# Reading a nanobody interface on a DUF3642 protein

The starting design is a 120-residue nanobody (VHH) that sits with its CDR2 over a hydrophobic strand of the target, its CDR3 against polar loops, and a few framework side chains along the edge. The target is a DUF3642 domain-containing protein from Companilactobacillus, and the sequence may cover just one domain of it.

Target: MKIAVQLDSDRNILFVNDTSEDGAKSQVKLFSDKGWTLVESDPAFSIDQKYLWTVRESDGKLVHIATNLTPDEESQKSNTELTNLVIDQETDIEQIKQSITELTNNQLKNNTSEISDKQEETK

Starting nanobody: QVQLQESGGGLVQPGGSLRLSCAASGSGYIIYQAGWYRQDPGKGRELVALINDRGITLYAGSVKGRFTISRDNAKNTVYLEMSSLKPEDTAVYYCNAHLSNPRGSSPSFWGQGTQVTVSS

Computed backbone of the complex, before any changes:
């Protein structure tokens, strides 16, 4: 799963060696001062779309330039956003249920007072 | 089906020249990246030269100045011009190419190899 990529000074990918893991390791060993680095490949990576990708400086992972994230990380971020929205909705629903209970209890108290008041008036 | 056909290998004396060719068969694909690799028995394939779709090249230090990689996009063919050949250049030479297509897939292919022997 390891491949080698050559980065230019702007960190654009110029070449890829995906011939074998041993080939990629040899590439980096022999050309280490020419911008070659070993990376874990990504199933979504394709050399004809290499202009969309770079190697992240913090951990050396192959990432999309636009997000600085791997595709899996992009999906996880989207899933987390959806999960947080569901949690917020569940919280809102519980607050609505509590408010309905309070309104129902208040209506029962008010109805008891109104019945008592009406009985006094008609008496 | 895409196939890579290598040719141009053979026996040559030290100091001689050879031209290797790697032709991609199949319509609708463009060579996005191609290279020549060589292999000694019992070892892995080592890079000799690369060329990409913009014509940018890379050479192993042992061949720089003696070998030239080039491409002819109209023929979907990559060449390795080998000059000042040394006995150390003796190996099976393989072409590897990534072929671009409009759907964004760039599968790579290997040729079957061509023998280069540099000997008196």
């Amino acid at each position: 799963m390891k491949i080698a990529v050559q980065l230019d000074s702007d960190r654009n990918i110029l070449f890829v060696n995906d011939t074998s893991e041993d080939g990629a390791k040899s590439q980096v060993k022999l050309f280490s001062d020419k911008g070659w680095t070993l990376v874990e490949s990504d199933p979504a990576f394709s050399i004809d779309q290499k202009y969309l990708w770079t190697v992240r400086e913090s951990d050396g992972k192959l990432v999309h330039i636009a997000t600085n994230l791997t595709p899996d990380e992009e999906s996880q971020k989207s899933n987390t956003e959806l999960t947080n929205l569901v949690i917020d909705q569940e919280t809102d629903i519980e607050q609505i249920k509590q408010s309905i209970t309070e309104l129902t209890n208040n209506q029962l108290k008010n109805n008891t007072s109104e019945i008592s008041d009406k009985q006094e008036e008609t008496k | 089906q895409v196939q890579l056909q290598e040719s141009g290998g053979g026996l040559v004396q030290p100091g001689g020249s050879l031209r290797l060719s790697c032709a991609a068969s199949g319509s609708g694909y463009i060579i996005y990246q191609a290279g020549w690799y060589r292999q000694d028995p019992g070892k892995g394939r080592e890079l000799v030269a690369l060329i990409n779709d913009r014509g940018i090249t890379l050479y192993a230090g042992s061949v720089k100045g003696r070998f030239t990689i080039s491409r002819d996009n109209a023929k979907n063919t990559v060449y390795l011009e080998m000059s000042s050949l040394k006995p150390e250049d003796t190996a099976v030479y393989y072409c590897n190419a990534h072929l671009s297509n409009p759907r964004g897939s760039s599968p790579s292919f290997w040729g079957q190899g061509t023998q280069v022997t540099v000997s008196s």

Residues are numbered sequentially along each chain, with no antibody numbering scheme. Every structure and outcome here comes from a prediction of the complex, and nothing has been measured at the bench.

The binder's Q33, L50, N52, I56 and L58 gather around target F15, with L50 and L58 also reaching target W36. Binder H98 meets target D18 and I47, while framework Y37 and W110 lie against target T19. Each design below carries one new substitution and is compared with the reference, meaning the best design up to that point.

## CDR3 and CDR1 beside the target's D48 and V16

S106→K changes a CDR3 serine that rests on target D48 and hydrogen bonds to both D48 and S46. The design ranks level with the reference, so the serine stays. The lysine finds no lasting partner, despite the acidic residue nearby, and binder S108 picks up a hydrogen bond to target D18. Either the serine's contacts are worth little or the new bond offsets their loss.

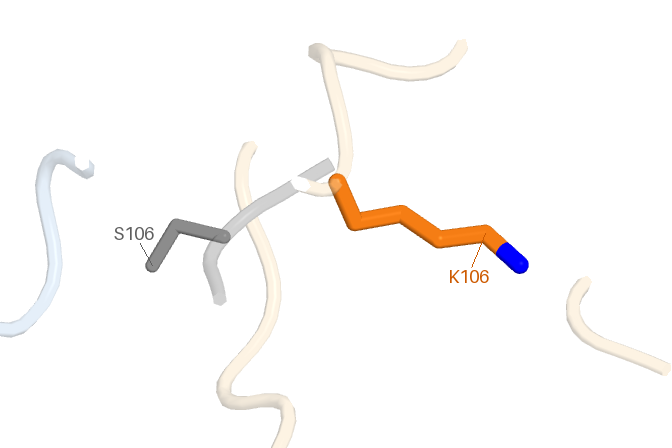
S106→K, with the old binder laid onto the new pose and no target residue near enough to draw; close-ups show old side chains in gray, new ones in orange and target residues in blue. Each close-up shows one of several predicted models, with close polar atoms joined by dashes; the description keeps to bonds found in a majority of the models.

Q33→N shortens a CDR1 glutamine that packs against target F15 and I47 and hydrogen bonds to the backbone of V16. It comes out far behind in the prediction, and the binder can no longer be placed with confidence. Asparagine has the same amide on an arm one carbon shorter, so the likely problem is reach.

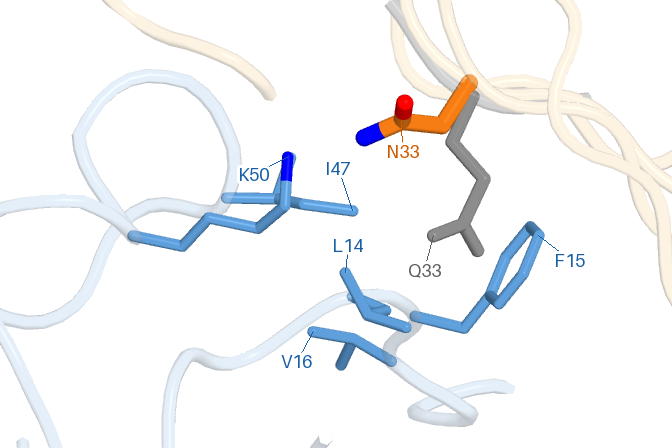
Q33→N laid onto the earlier design's pose, with target L14, F15, V16, I47 and K50.

S106→E puts an acid in place of the serine that bonds to target S46 and D48. The ranking hardly moves, and the serine is kept. Like lysine, glutamate makes no stable contact. Since opposite charges give the same result, this part of CDR3 can probably just swing into solvent.

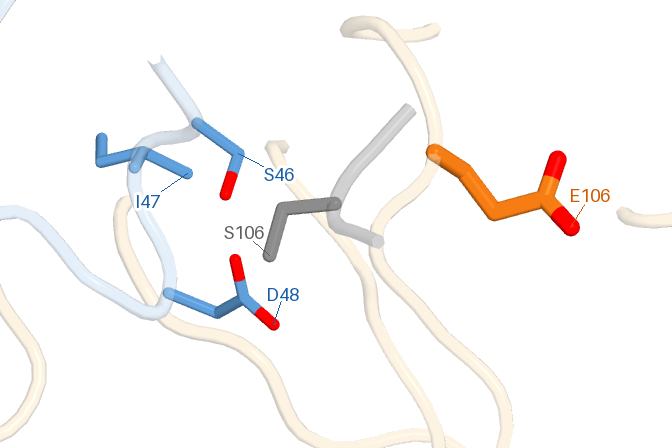
S106→E beside target S46, I47 and D48.

## Around the target's F15 and D18

L50→I alters the CDR2 leucine lying against target F15 and W36. This design ranks higher and becomes the reference. Isoleucine keeps F15 and lets go of W36, while three contacts appear elsewhere: binder E46 with target L30, binder I56 with target L14, and binder L58 with target F31. Moving the branch closer to the backbone may let the whole face settle more snugly.

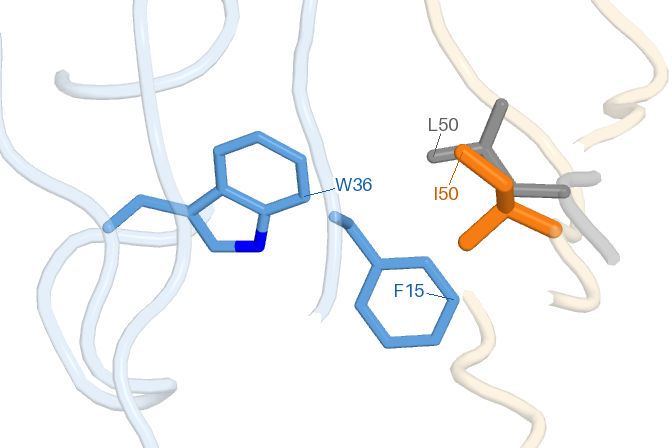
L50→I with target F15 and W36.

H98→M replaces the CDR3 histidine that hydrogen bonds to target D18 and leans on I47. The substitution is predicted to diminish binding sharply. Methionine packs on target V16 and I47 but has no donor for the aspartate. The binder also loses a hydrogen bond from Y32 to target K50, along with the packing of Q33 on target I47 and E46 on target L30. Hydrophobic contact seems a poor trade for the bond to D18.

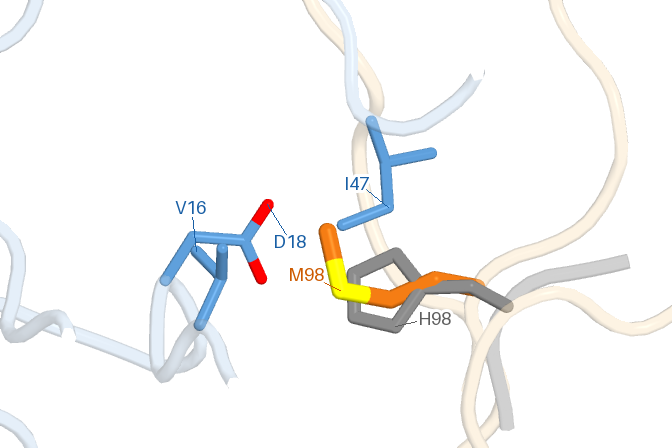
H98→M among target V16, D18 and I47.

Q33→G removes the side chain that spans target F15, I47 and the V16 backbone. The design ranks far lower, with no reliable docking arrangement. Taken with the asparagine result, this suggests that glutamine's full length helps fix the binder in place.

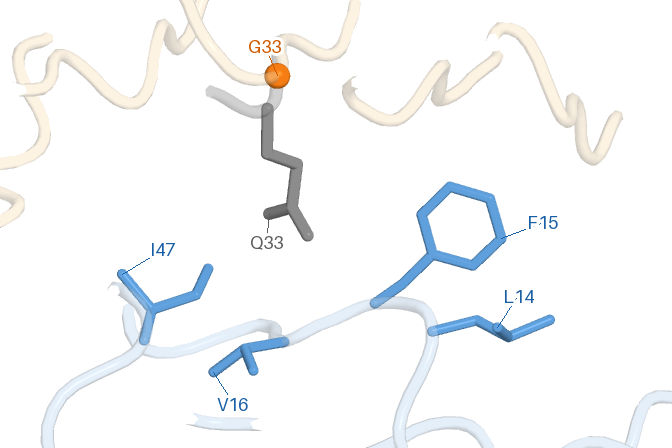
Q33→G laid onto the earlier design's pose, with target L14, F15, V16 and I47.

L58→M changes a CDR2 leucine that, in the current reference, touches target Q6, F15, F31 and K34. It comes out ahead in the prediction and is carried forward along with I50. Methionine keeps Q6, F15 and K34 and exchanges F31 for W36, the tryptophan that position 50 gave up. A flexible, unbranched chain with a polarizable sulfur plausibly fits better among these aromatic rings.

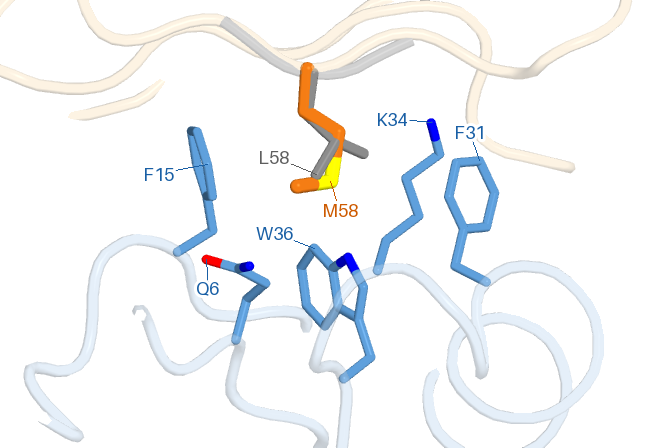
L58→M with target Q6, F15, F31, K34 and W36.

H98→M comes up again, now with M58 present and the histidine bonding to target D18 while packing on D18 and I47. Once more the design ranks far lower. Methionine again lies against target V16 and I47. Binder Q33 gains packing on V16 and binder S108 bonds to D18, yet neither rescues it. The loss common to both backgrounds is the histidine's bond to D18, which makes it the likeliest cause.

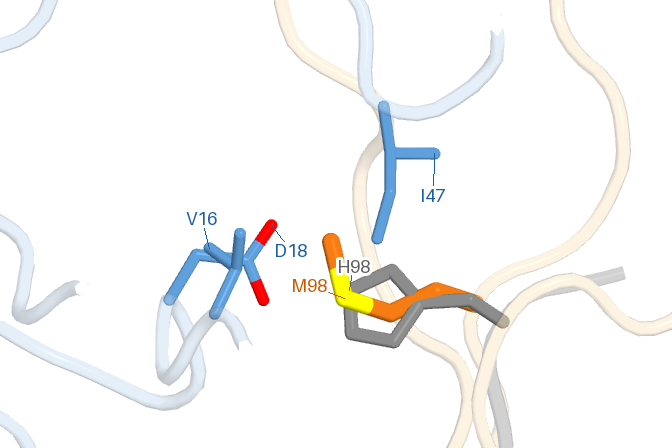
H98→M in the M58 background, with target V16, D18 and I47.

R54→G strips a CDR2 arginine that only grazes target L14. Predicted binding is essentially unchanged, and the reference keeps its arginine. Glycine has no regular contact with the target, so the long charged side chain was apparently adding little.

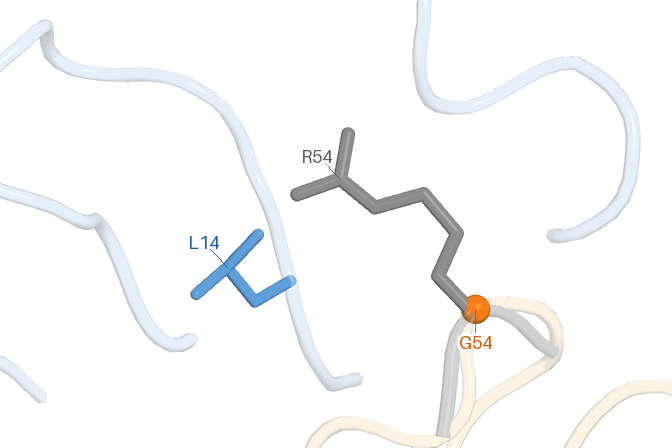
R54→G near target L14.

H98→E offers a carboxylate where the histidine meets target D18 and I47. This one falls far behind in the prediction, and no trustworthy pose emerges. Glutamate would normally be unable to donate the hydrogen bond, and it would bring negative charge up against an aspartate. Both replacements tried here point to a need for a donor.

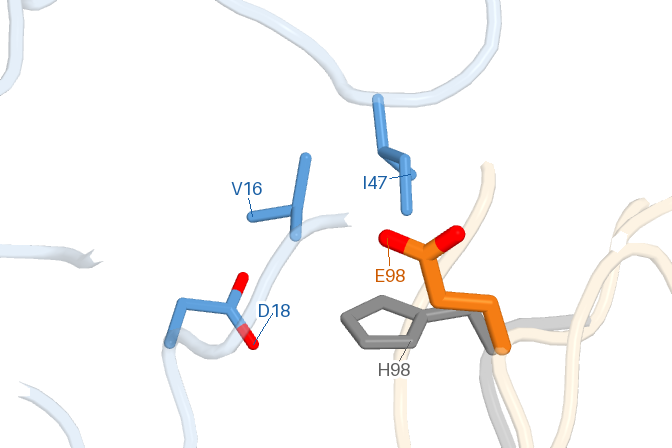
H98→E laid onto the earlier design's pose, with target V16, D18 and I47.

Q33→N returns on the reference carrying I50 and M58, where the glutamine still holds target F15, I47 and the V16 backbone. A large drop in binding is predicted again, and the placement is again uncertain. The changes in CDR2 evidently do not make up for a shorter side chain here.

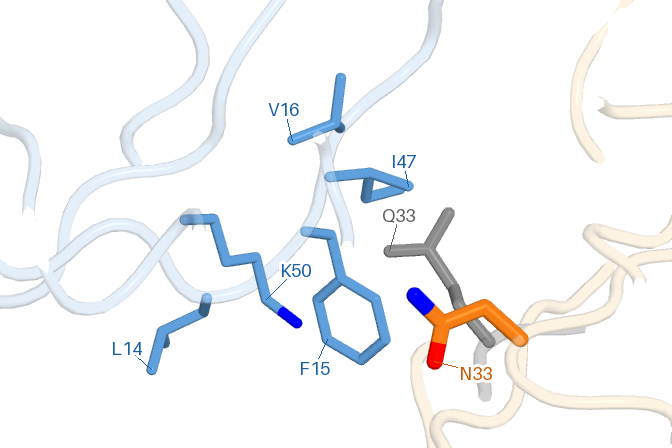
Q33→N in the I50 and M58 background, with target L14, F15, V16, I47 and K50.

## CDR2 facing the target's K50 and F15

D53→R reverses the charge of a CDR2 aspartate that forms a salt bridge with target K50. The design ranks far lower. Arginine settles on no target residue, and a new bond from binder S108 to target D18 does not compensate. The lost ion pair is the probable cause, perhaps compounded by repulsion from the lysine.

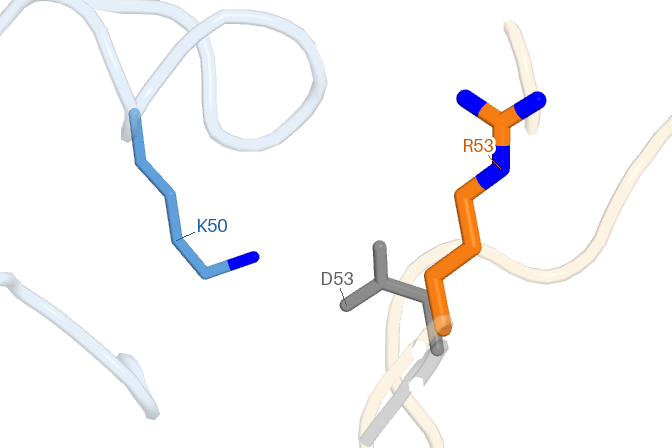
D53→R near target K50.

D53→Y swaps the same salt-bridging aspartate for a neutral aromatic. It too comes out well behind in the prediction. The tyrosine only brushes target K50. Because an uncharged replacement also costs so much, repulsion alone cannot explain the pattern, and the salt bridge itself appears to matter.

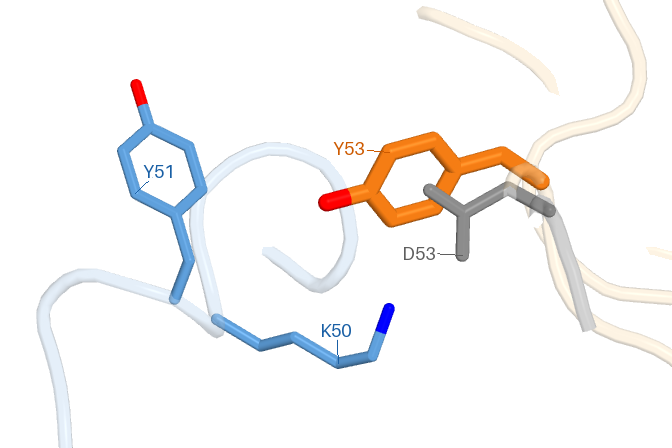
D53→Y with target K50 and Y51.

I50→K puts a lysine where the binder's isoleucine packs on target F15. The predicted effect is much weaker binding. The lysine still touches F15 and even hydrogen bonds to the target's V16 backbone, and binder M58 gains target F31. However, binder E46, L47 and I56 lose their packing on target L30, Q27 and F15, respectively. Burying a charge in this greasy patch probably costs more than one hydrogen bond returns.

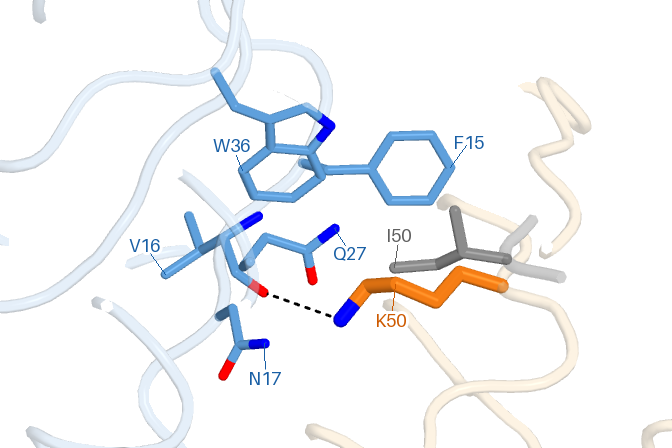
I50→K with target F15, V16, N17, Q27 and W36.

I50→F exchanges that isoleucine, against target F15, for an aromatic ring. The design ranks far below the reference and yields no dependable pose. Being hydrophobic is apparently not enough. Across leucine, isoleucine, lysine and phenylalanine, the simplest reading is a tight nonpolar space that suits a medium-sized aliphatic side chain.

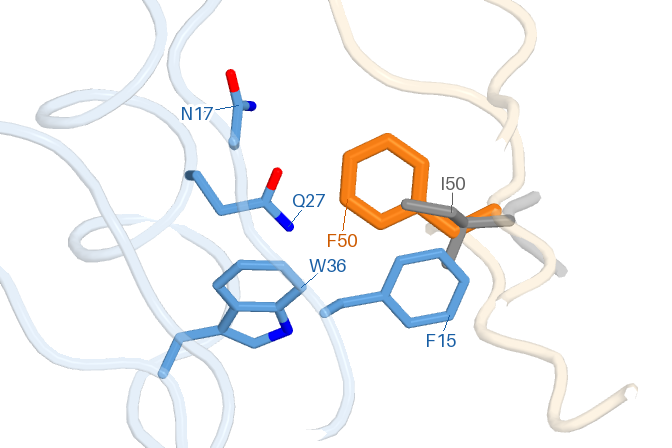
I50→F laid onto the earlier design's pose, with target F15, N17, Q27 and W36.

I56→P changes the CDR2 isoleucine resting on target L14 and F15. The two designs come out about even in the prediction, and the isoleucine remains. Proline makes only glancing contact with those residues, while binder R54 now packs on target Y51. That new contact may balance the loss, or position 56 may simply be forgiving.

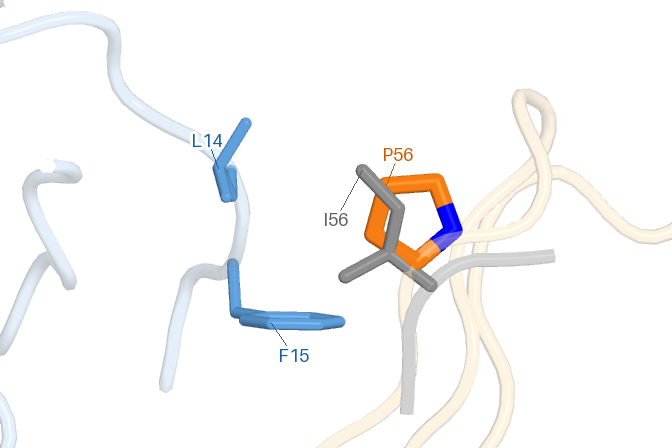
I56→P with target L14 and F15.

## CDR3 along the target's loops

N96→Y enlarges an asparagine at the base of CDR3 that scarcely reaches target T19. The substitution is predicted to boost binding, and this design becomes the reference. Tyrosine packs on T19 and hydrogen bonds to both the side chain and the backbone of target D18, while binder Y37 regains its packing on T19. The ring likely fills a gap that asparagine left open and delivers a hydroxyl to the aspartate already engaged by binder H98.

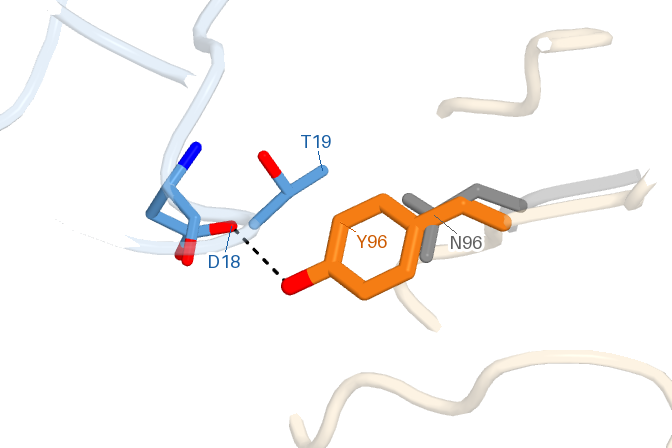
N96→Y with target D18 and T19.

S105→G trims a CDR3 serine in marginal contact with target D48. The design ranks neither higher nor lower to any real degree, so it is not carried forward. Glycine skims target S46 and D48, and a close approach of like charges between binder K64 and target K34 disappears, with no visible benefit. As with position 106, this stretch of the loop seems to contribute little.

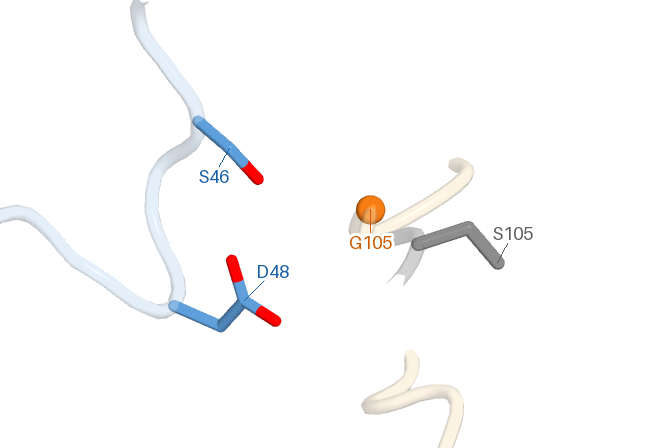
S105→G near target S46 and D48.

## The resulting interface

The best design overall is L50→I + L58→M + N96→Y. It ranks far higher than the starting nanobody, and its interface is predicted with confidence.

Final nanobody: QVQLQESGGGLVQPGGSLRLSCAASGSGYIIYQAGWYRQDPGKGRELVAIINDRGITMYAGSVKGRFTISRDNAKNTVYLEMSSLKPEDTAVYYCYAHLSNPRGSSPSFWGQGTQVTVSS

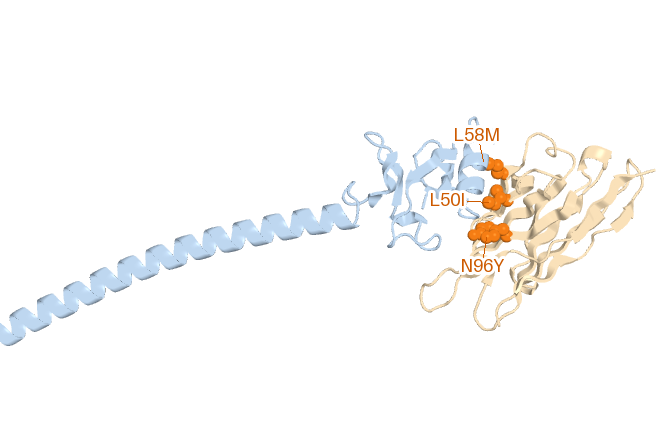
The whole final complex, with the target in pale blue, the binder in pale orange and the side chains that differ from the start as orange spheres.

## What this target wants from a binder

The predictions favor well-fitted aliphatic packing around target F15 and W36, with isoleucine at binder position 50 and methionine at 58. They also favor polar partners in three places: a glutamine at binder 33 long enough to reach the target's V16 backbone, an aspartate at binder 53 to pair with target K50, and hydrogen bond donors for target D18, supplied by binder H98 and Y96. The tyrosine also covers target T19.

Binder positions 54, 56, 105 and 106 tolerate the substitutions tried but gain nothing from them. The changes to avoid, going by the predictions, are shortening Q33, removing the negative charge at 53, replacing H98 with a side chain that cannot donate to target D18, and putting a charge or a bulky ring at binder position 50.